Changes to a nanobody against a metal-dependent transcriptional regulator

The target was a metal-dependent transcriptional regulator from Eggerthella.

Target sequence: MTLSESREDYLENLLILETRSGGFVRQVDMASRMGFSKASISKAMSSLSAEGYVEFRPRGLVRLSNGGTQNR

Starting nanobody, numbered sequentially along the chain: QVQLQESGGGLVQAGGSLRLSCAASGRTSSSYIMGWFRQAPGKEREFVAAIRWSSGKTYDADSVKGRFAISRDNAKNTVYLQMNSLKPEDTAVYYCAALVIERSGSRRLFSRYWGQGTQVTVSS

A model of the two together, with the target as the first chain:
Amino acid sequence: MTLSESREDYLENLLILETRSGGFVRQVDMASRMGFSKASISKAMSSLSAEGYVEFRPRGLVRLSNGGTQNR
Amino acid sequence: QVQLQESGGGLVQAGGSLRLSCAASGRTSSSYIMGWFRQAPGKEREFVAAIRWSSGKTYDADSVKGRFAISRDNAKNTVYLQMNSLKPEDTAVYYCAALVIERSGSRRLFSRYWGQGTQVTVSS
Repeated sequence: MTLSESREDYLENLLILETRSGGFVRQVDMASRMGFSKASISKAMSSLSAEGYVEFRPRGLVRLSNGGTQNR
Repeated sequence: QVQLQESGGGLVQAGGSLRLSCAASGRTSSSYIMGWFRQAPGKEREFVAAIRWSSGKTYDADSVKGRFAISRDNAKNTVYLQMNSLKPEDTAVYYCAALVIERSGSRRLFSRYWGQGTQVTVSS
């Protein structure tokens, strides 16, 4: 299954931010880093989550999907 | 299971250059992103550069833009970080990282791998 170039950009920026934040990323920080509206980020995160690339957590946190189980 | 082995670190004078290498071995058949992070003493680990394996597209942190270049050799499963115009502020342990997409049935999951790090010291 192939990702579009723009969708890969979201995933790469998630990786960058989750490393700085210690695991979970606020969507407002994605918006700020990428220069997009919060609404655009929310739509992209929802779409990526539906395809299994992104996981949601409470309070608007997101991260890249994890290998099989949450947390270690 | 992916193993990452960094090499190429060392001591260099300000203004000098180094090239870091990161060889990936093990199960590397999945699409992935590879890159470099660094951590100076007393500071948080920070992103340096990454390359998307599928397309070769690169990303650089603003602090290294124009000075560092990431590249890859697909045949060797290796990424390189060419570091030019080095400054004392670049002194850090540099870590190779890989983000690997793995399939489990219909699910796609990310596994994150880190190397052990290589020391880069830039003297003034």

All structures and rankings here came from predictions of the interface, and none was checked by experiment.

The first variant, R52N+F110P+R112I, ranked worse than the starting nanobody, which remained the working design. It removed positive charges from the binding loops CDR2 and CDR3 and replaced an aromatic ring in CDR3 with proline. Neither sequence could be placed reliably on the target, so no contacts explained the decline.

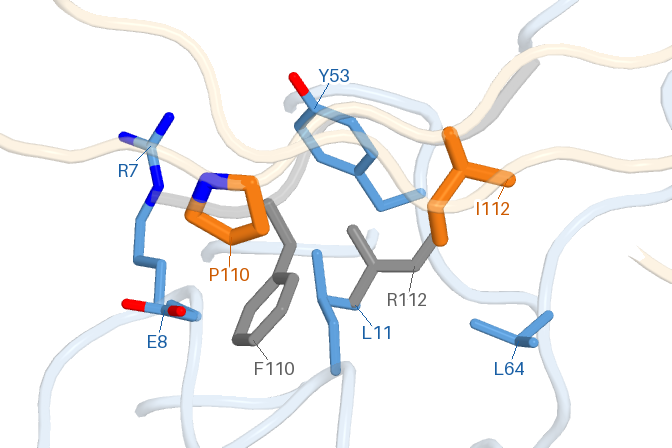
F110P and R112I near target L11, Y53 and L64, with the old binder laid onto the new pose, old side chains in gray, new ones in orange and target residues in blue. The close-ups each come from a single predicted structure, whose polar contacts are dashed; the discussion ignores those that don't recur across predictions.

R108N, in CDR3, ranked about the same as the start and was not kept. A long, charged side chain became a short, neutral amide, and the binding position stayed uncertain.

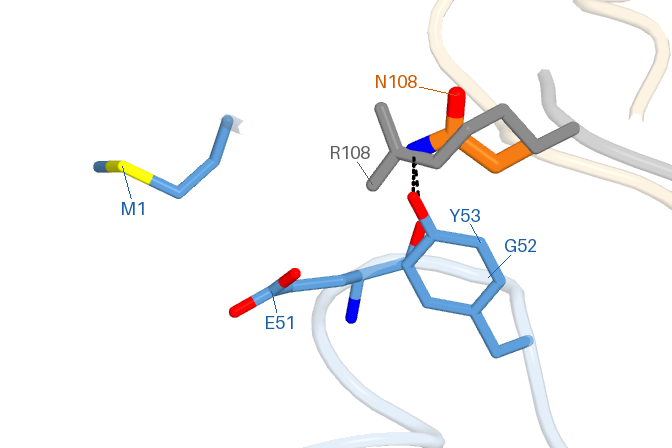
R108N with target M1, E51, G52 and Y53.

For R52D+S54M+F110N, the predicted effect was negative. CDR2 had a charge reversed and a serine enlarged to methionine, while CDR3 again lost its phenylalanine. With no dependable model of the complex, the cause was unclear, and no single change could be blamed.

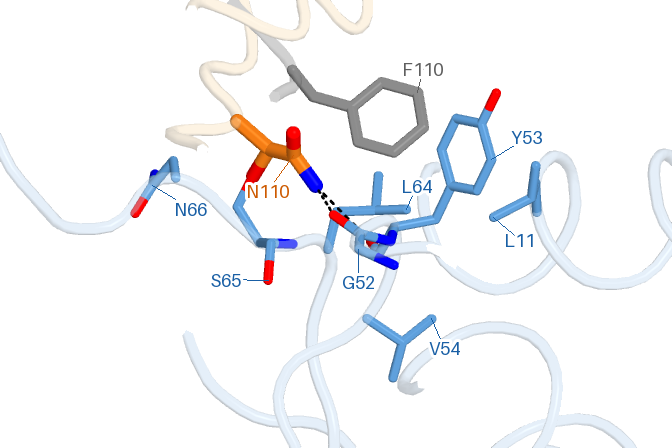
F110N with target L11, Y53, L64 and S65.

R107K left the ranking essentially unchanged. Lysine preserved the positive charge at this CDR3 position, and the conservative exchange did not settle where the nanobody sat.

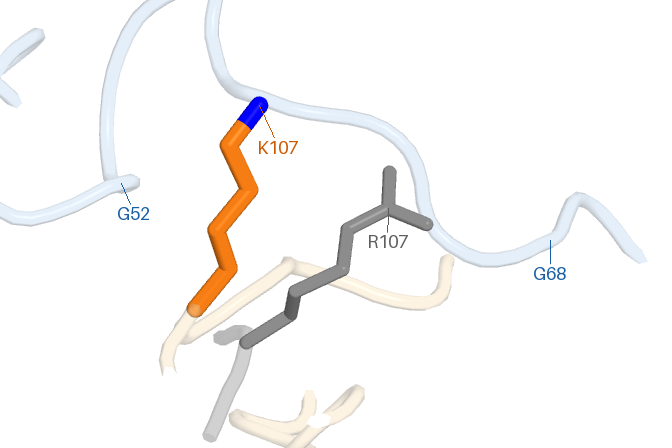
R107K with target G52 and G68.

R52Y ranked worse, again without a reliable placement. Because this CDR2 change came alone, it suggested that arginine offered something, perhaps charge or reach, that a neutral aromatic ring could not supply.

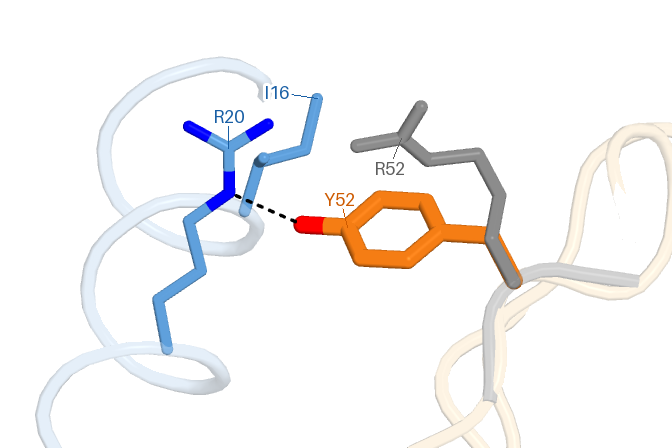
R52Y near target I16 and R20, with the old binder laid onto the new pose.

The predicted effect of R112I alone was negative. A branched hydrocarbon was apparently a poor substitute for this CDR3 arginine, although the complex was too uncertain to show why. The starting sequence was still the working design.

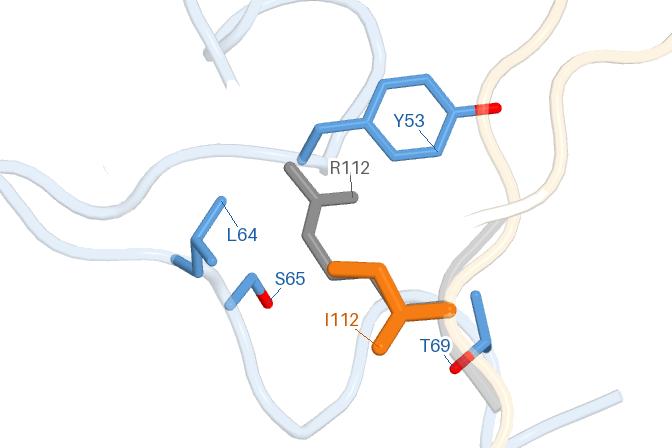
R112I near target Y53, L64, S65 and T69, with the old binder superimposed on the new pose.

Y59N, in CDR2, ranked far better and became the working design. The nanobody now took a well-defined position in the model, with N59 lying against target E12 and hydrogen bonding to it. An amide is a good hydrogen bond donor for a carboxylate, and the shorter side chain may have fitted where tyrosine was too bulky. That remained an inference, since there were no trustworthy Y59 contacts to compare.

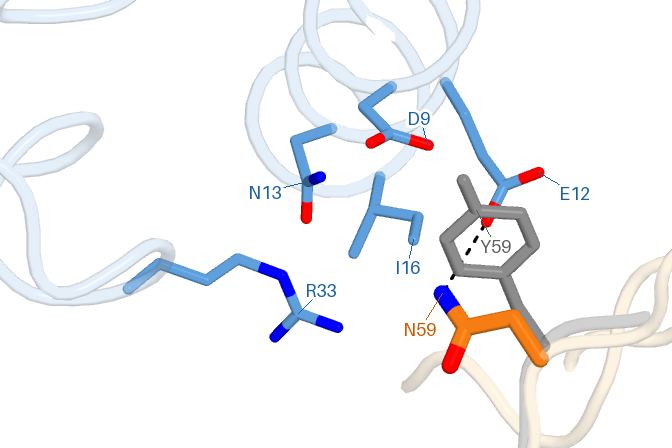
Y59N with target D9, E12, N13 and I16.

R52S+N59Y+R112I ranked far worse than the new working design, and the defined placement disappeared. Besides undoing the bond from N59 to target E12, it removed two well-connected arginines. Binder R52 had formed salt bridges with E8, D9 and E12, an acidic patch on a target helix that serine would be too short to span. Binder R112 had paired with target E18, hydrogen bonded to target N66 and rested against target T69, while its backbone bonded to that of target G68 and Q70. These roles offered a plausible reason for the earlier losses at 52 and 112, though restoring Y59 might alone have explained this one.

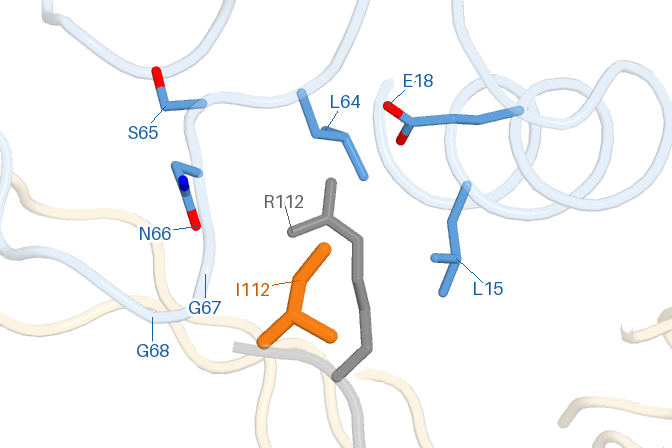
R112I with target L15, E18, N66 and G68.

The predicted effect of I101L, in CDR3, was neutral, and the change was not adopted. Isoleucine had only grazed target Y53, whereas leucine, which branches farther from the backbone, settled against it. Meanwhile binder F110 lost its side-by-side contact with target S65, so gain and loss may have cancelled.

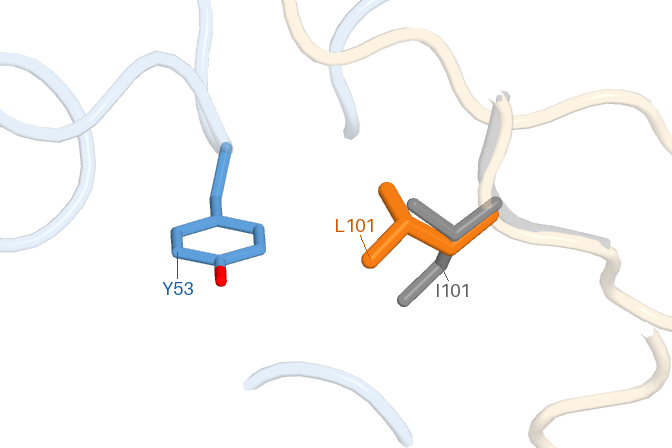
I101L beside target Y53.

Y32F+I33L+I101L ranked better, and all three changes entered the working design. In CDR1, F32 kept the tyrosine's contacts with target E8 and L11 but no longer met target L3, and L33 lay against target E12 as isoleucine had. L101 again fitted against target Y53. Elsewhere, binder K57 gained contact with target E5, and binder F110 again lost its packing against target S65. Since I101L had been neutral alone, the benefit probably involved CDR1, but this variant could not separate the contributions.

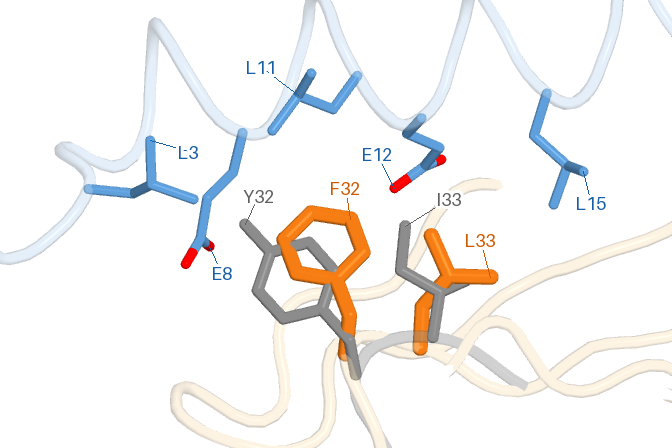
Y32F and I33L with target L3, E8, L11, E12 and L15.

With R108Y the ranking held roughly level, so arginine stayed. It had hydrogen bonded to target Y53 and the backbone of target E51, and through its own backbone to target S65. Tyrosine gave up those bonds, kept touching target Y53 and also reached target G52. Binder S111 and W114 gained bonds to the target backbone at G67 and R72, while binder L109 lost contact with target N66. The result looked like an even trade.

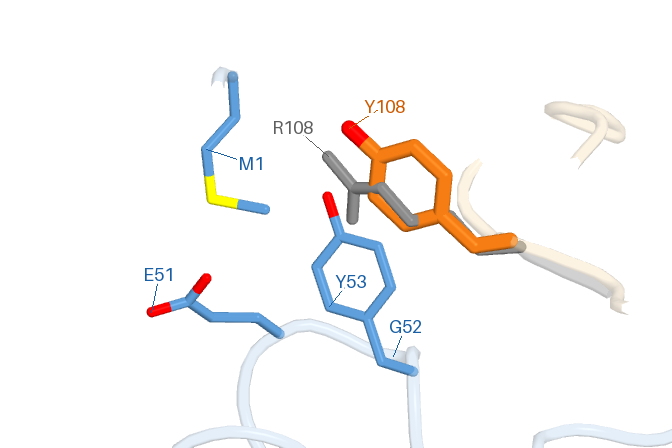
R108Y with target M1, E51, G52 and Y53.

L33I, a return to the original CDR1 residue, ranked about the same, and L33 was retained. Both isomers leaned on target E12. Their near equivalence suggested that I33L had contributed little to the earlier improvement.

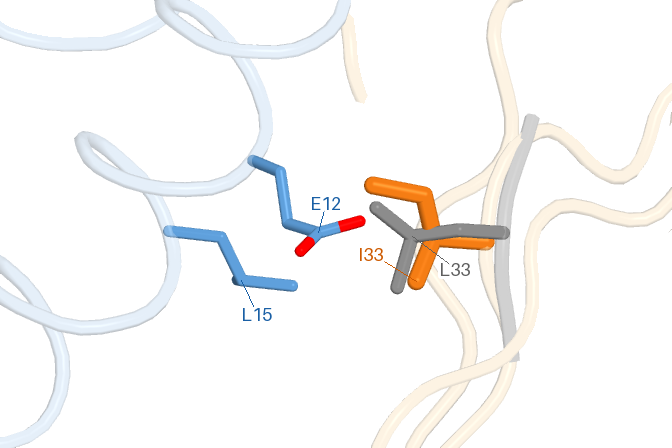
L33I with target E12 and L15.

For F32Y+N59Y+R112Y, the predicted effect was strongly negative, and the nanobody could no longer be placed with confidence. Previously F32 had rested on target E8 and L11, N59 had bonded to target E12, and R112 had linked target E18 with the target stretch from L64 to Q70. Tyrosine at 112 could not supply a salt bridge. The damage could not be divided among the changes, but every sequence carrying Y59 had lacked a reliable placement.

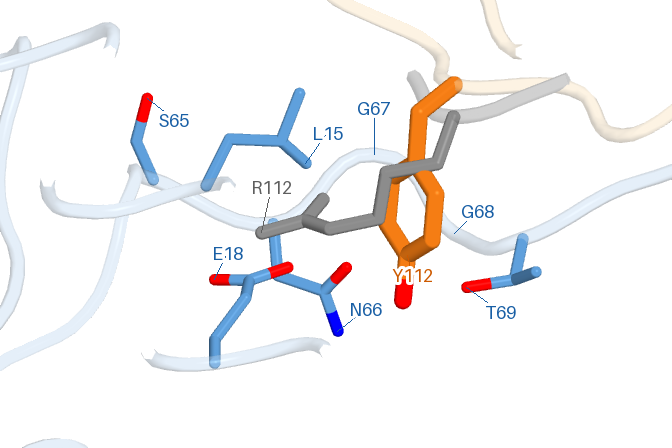
R112Y near target E18, N66, G68 and T69, with the variant laid onto the earlier design's pose.

Y113F, at the end of CDR3, ranked worse. Tyrosine had lain against target Q70, whereas phenylalanine hardly reached it. Binder K57 also lost its packing against target E5, although binder R108 gained contact with target M1. The hydroxyl may have helped seat the ring beside the polar glutamine, but no hydrogen bond from it was seen.

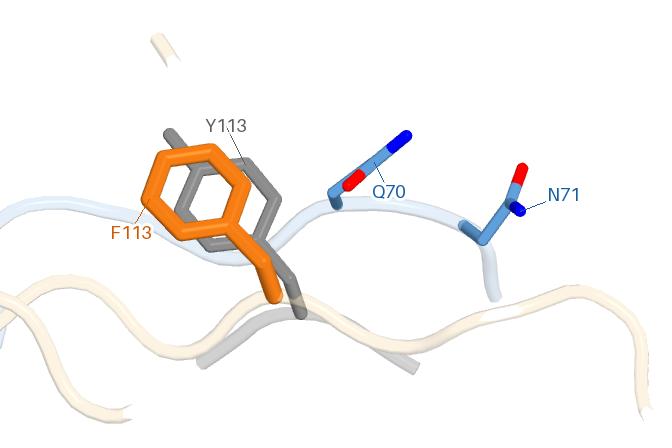
Y113F with target Q70 and N71.

S31I, in CDR1, had a positive predicted effect and was carried into the working design. Neither serine nor isoleucine made a lasting contact with the target, so direct interactions did not explain the gain. The new contacts were in CDR3, where R108 met target G52 and S111 hydrogen bonded to the backbone of target G67. The larger, branched side chain may have influenced how the loops sat.

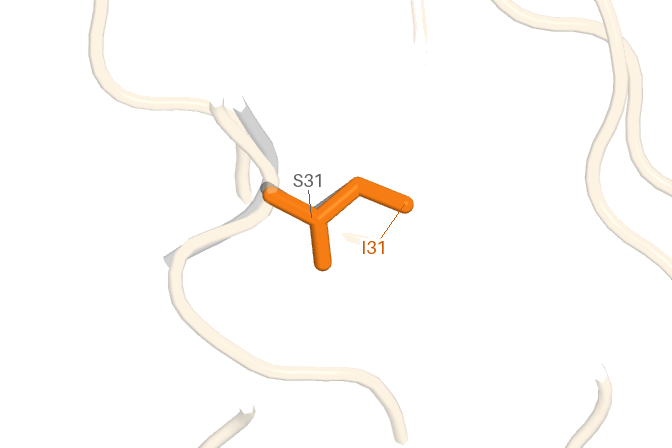
S31I, with no target residue near enough to be drawn.

Restoring tyrosine with F32Y ranked worse. Phenylalanine had covered target E8 and L11. Tyrosine added a hydrogen bond to target E8 and touched target L3, but left target L11. Binder L33 also lost contact with target E12, and binder L109 with target G67. The new bond apparently did not repay the lost packing. By isolating position 32, this variant supported Y32F as a contributor to the earlier gain.

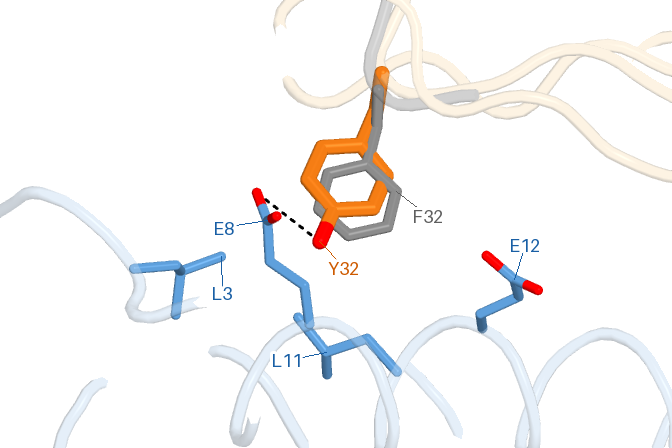
F32Y with target L3, E8, L11 and E12.

The predicted effect of F32R was negative, and F32 stayed. Arginine formed a salt bridge with target E8 but gave up the ring's packing against target E8 and L11. Binder R52 exchanged its bridge to target E8 for one to target E5, and binder K57 lost its hold on that glutamate. The added charge seemed to compete for acids that already had partners. Both replacements for F32 lost target L11, which pointed to the value of that hydrophobic contact.

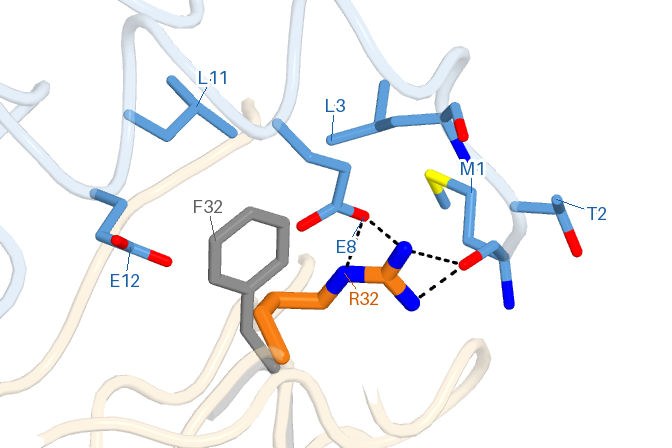
F32R with target L3, E8, L11 and E12.

L33I+S54G+S111Y ranked far worse. I33 kept contact with target E12 but not target L15, glycine lost the faint contact of S54 with target E8, and Y111 lay against target G68 in place of serine's bond to the target G67 backbone. Binder F32 and L101 gained contacts near the target's N terminus, while binder K57, L99 and R108 lost packing against target E5, L64 and G52, respectively. As L33I had been neutral earlier, added bulk at 111 or added flexibility in CDR2 was the likelier cause, though neither was tested alone.

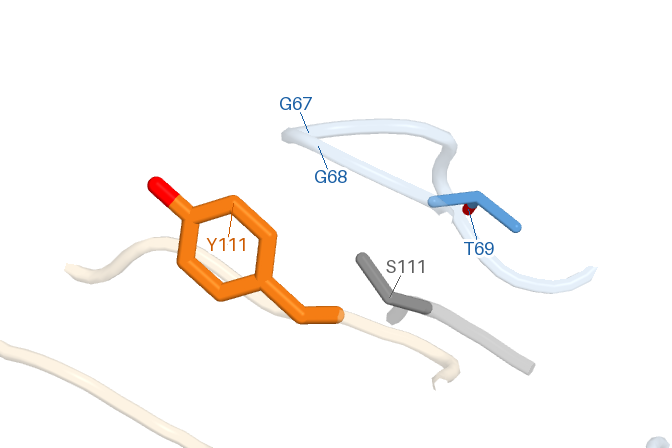
S111Y with target G67, G68 and T69.

R108N, now made in a design with a defined placement, ranked about the same and was not adopted. Asparagine kept the contact with target Y53 and the backbone bond to target S65, and traded contact with target G52 for a bond to the target E51 backbone. Binder F110 and R112 gained hydrogen bonds to target S65, without evident benefit. Position 108 appeared not to need a charge.

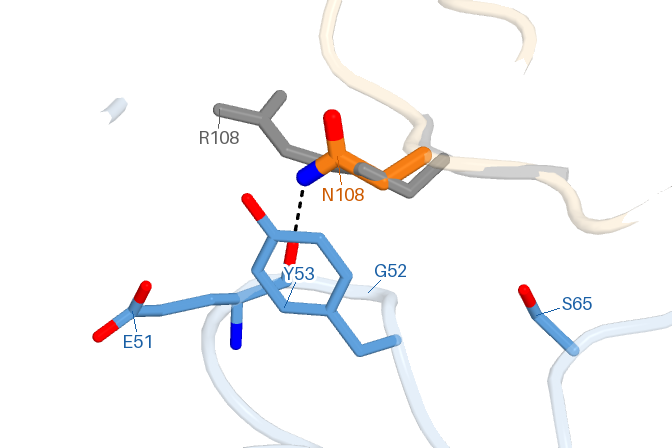
R108N with target E51, G52, Y53 and S65.

The best design overall carried S31I+Y32F+I33L+Y59N+I101L. It ranked far better than the start and had a confidently predicted interface.

Final sequence: QVQLQESGGGLVQAGGSLRLSCAASGRTSSIFLMGWFRQAPGKEREFVAAIRWSSGKTNDADSVKGRFAISRDNAKNTVYLQMNSLKPEDTAVYYCAALVLERSGSRRLFSRYWGQGTQVTVSS

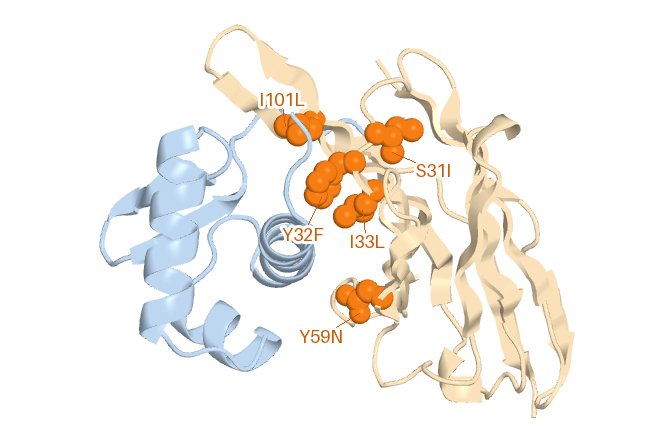
The whole final complex, with the target in pale blue, the binder in pale orange and side chains that differ from the start as orange spheres.

Along the target's acidic helix, the predictions favored positive charges and a compact hydrogen bond donor in CDR2. Binder R52 paired with target E8, D9 and E12, binder K57 with target E5 and D9, and binder N59, the source of the largest gain, bonded to target E12. Nonpolar side chains were favored alongside them: phenylalanine at 32 against target L11, and leucine or isoleucine at 33. Framework residues F37, R45, F47 and W114 covered target I16 and T19, although they were never varied.

In CDR3, the favored design set F110 against target L11, Y53 and L64, with L99 and L101 adding nearby packing. The binder backbone from 110 to 114 hydrogen bonded along the target loop from S65 to Q70. This stretch carried a small serine at 111, an arginine at 112 paired with target E18, and a tyrosine at 113 against target Q70. Position 108 tolerated asparagine and tyrosine, and in CDR1 isoleucine was favored at 31 despite making no steady contact.

The predictions argued against tyrosine at 59, tyrosine or arginine at 32, phenylalanine at 113, and the replacements tried for R52 and R112. Changes at 54, 110 and 111 also fared poorly, but only in combinations. An added hydrogen bond or salt bridge was not favored when it came at the cost of existing packing and charge pairs.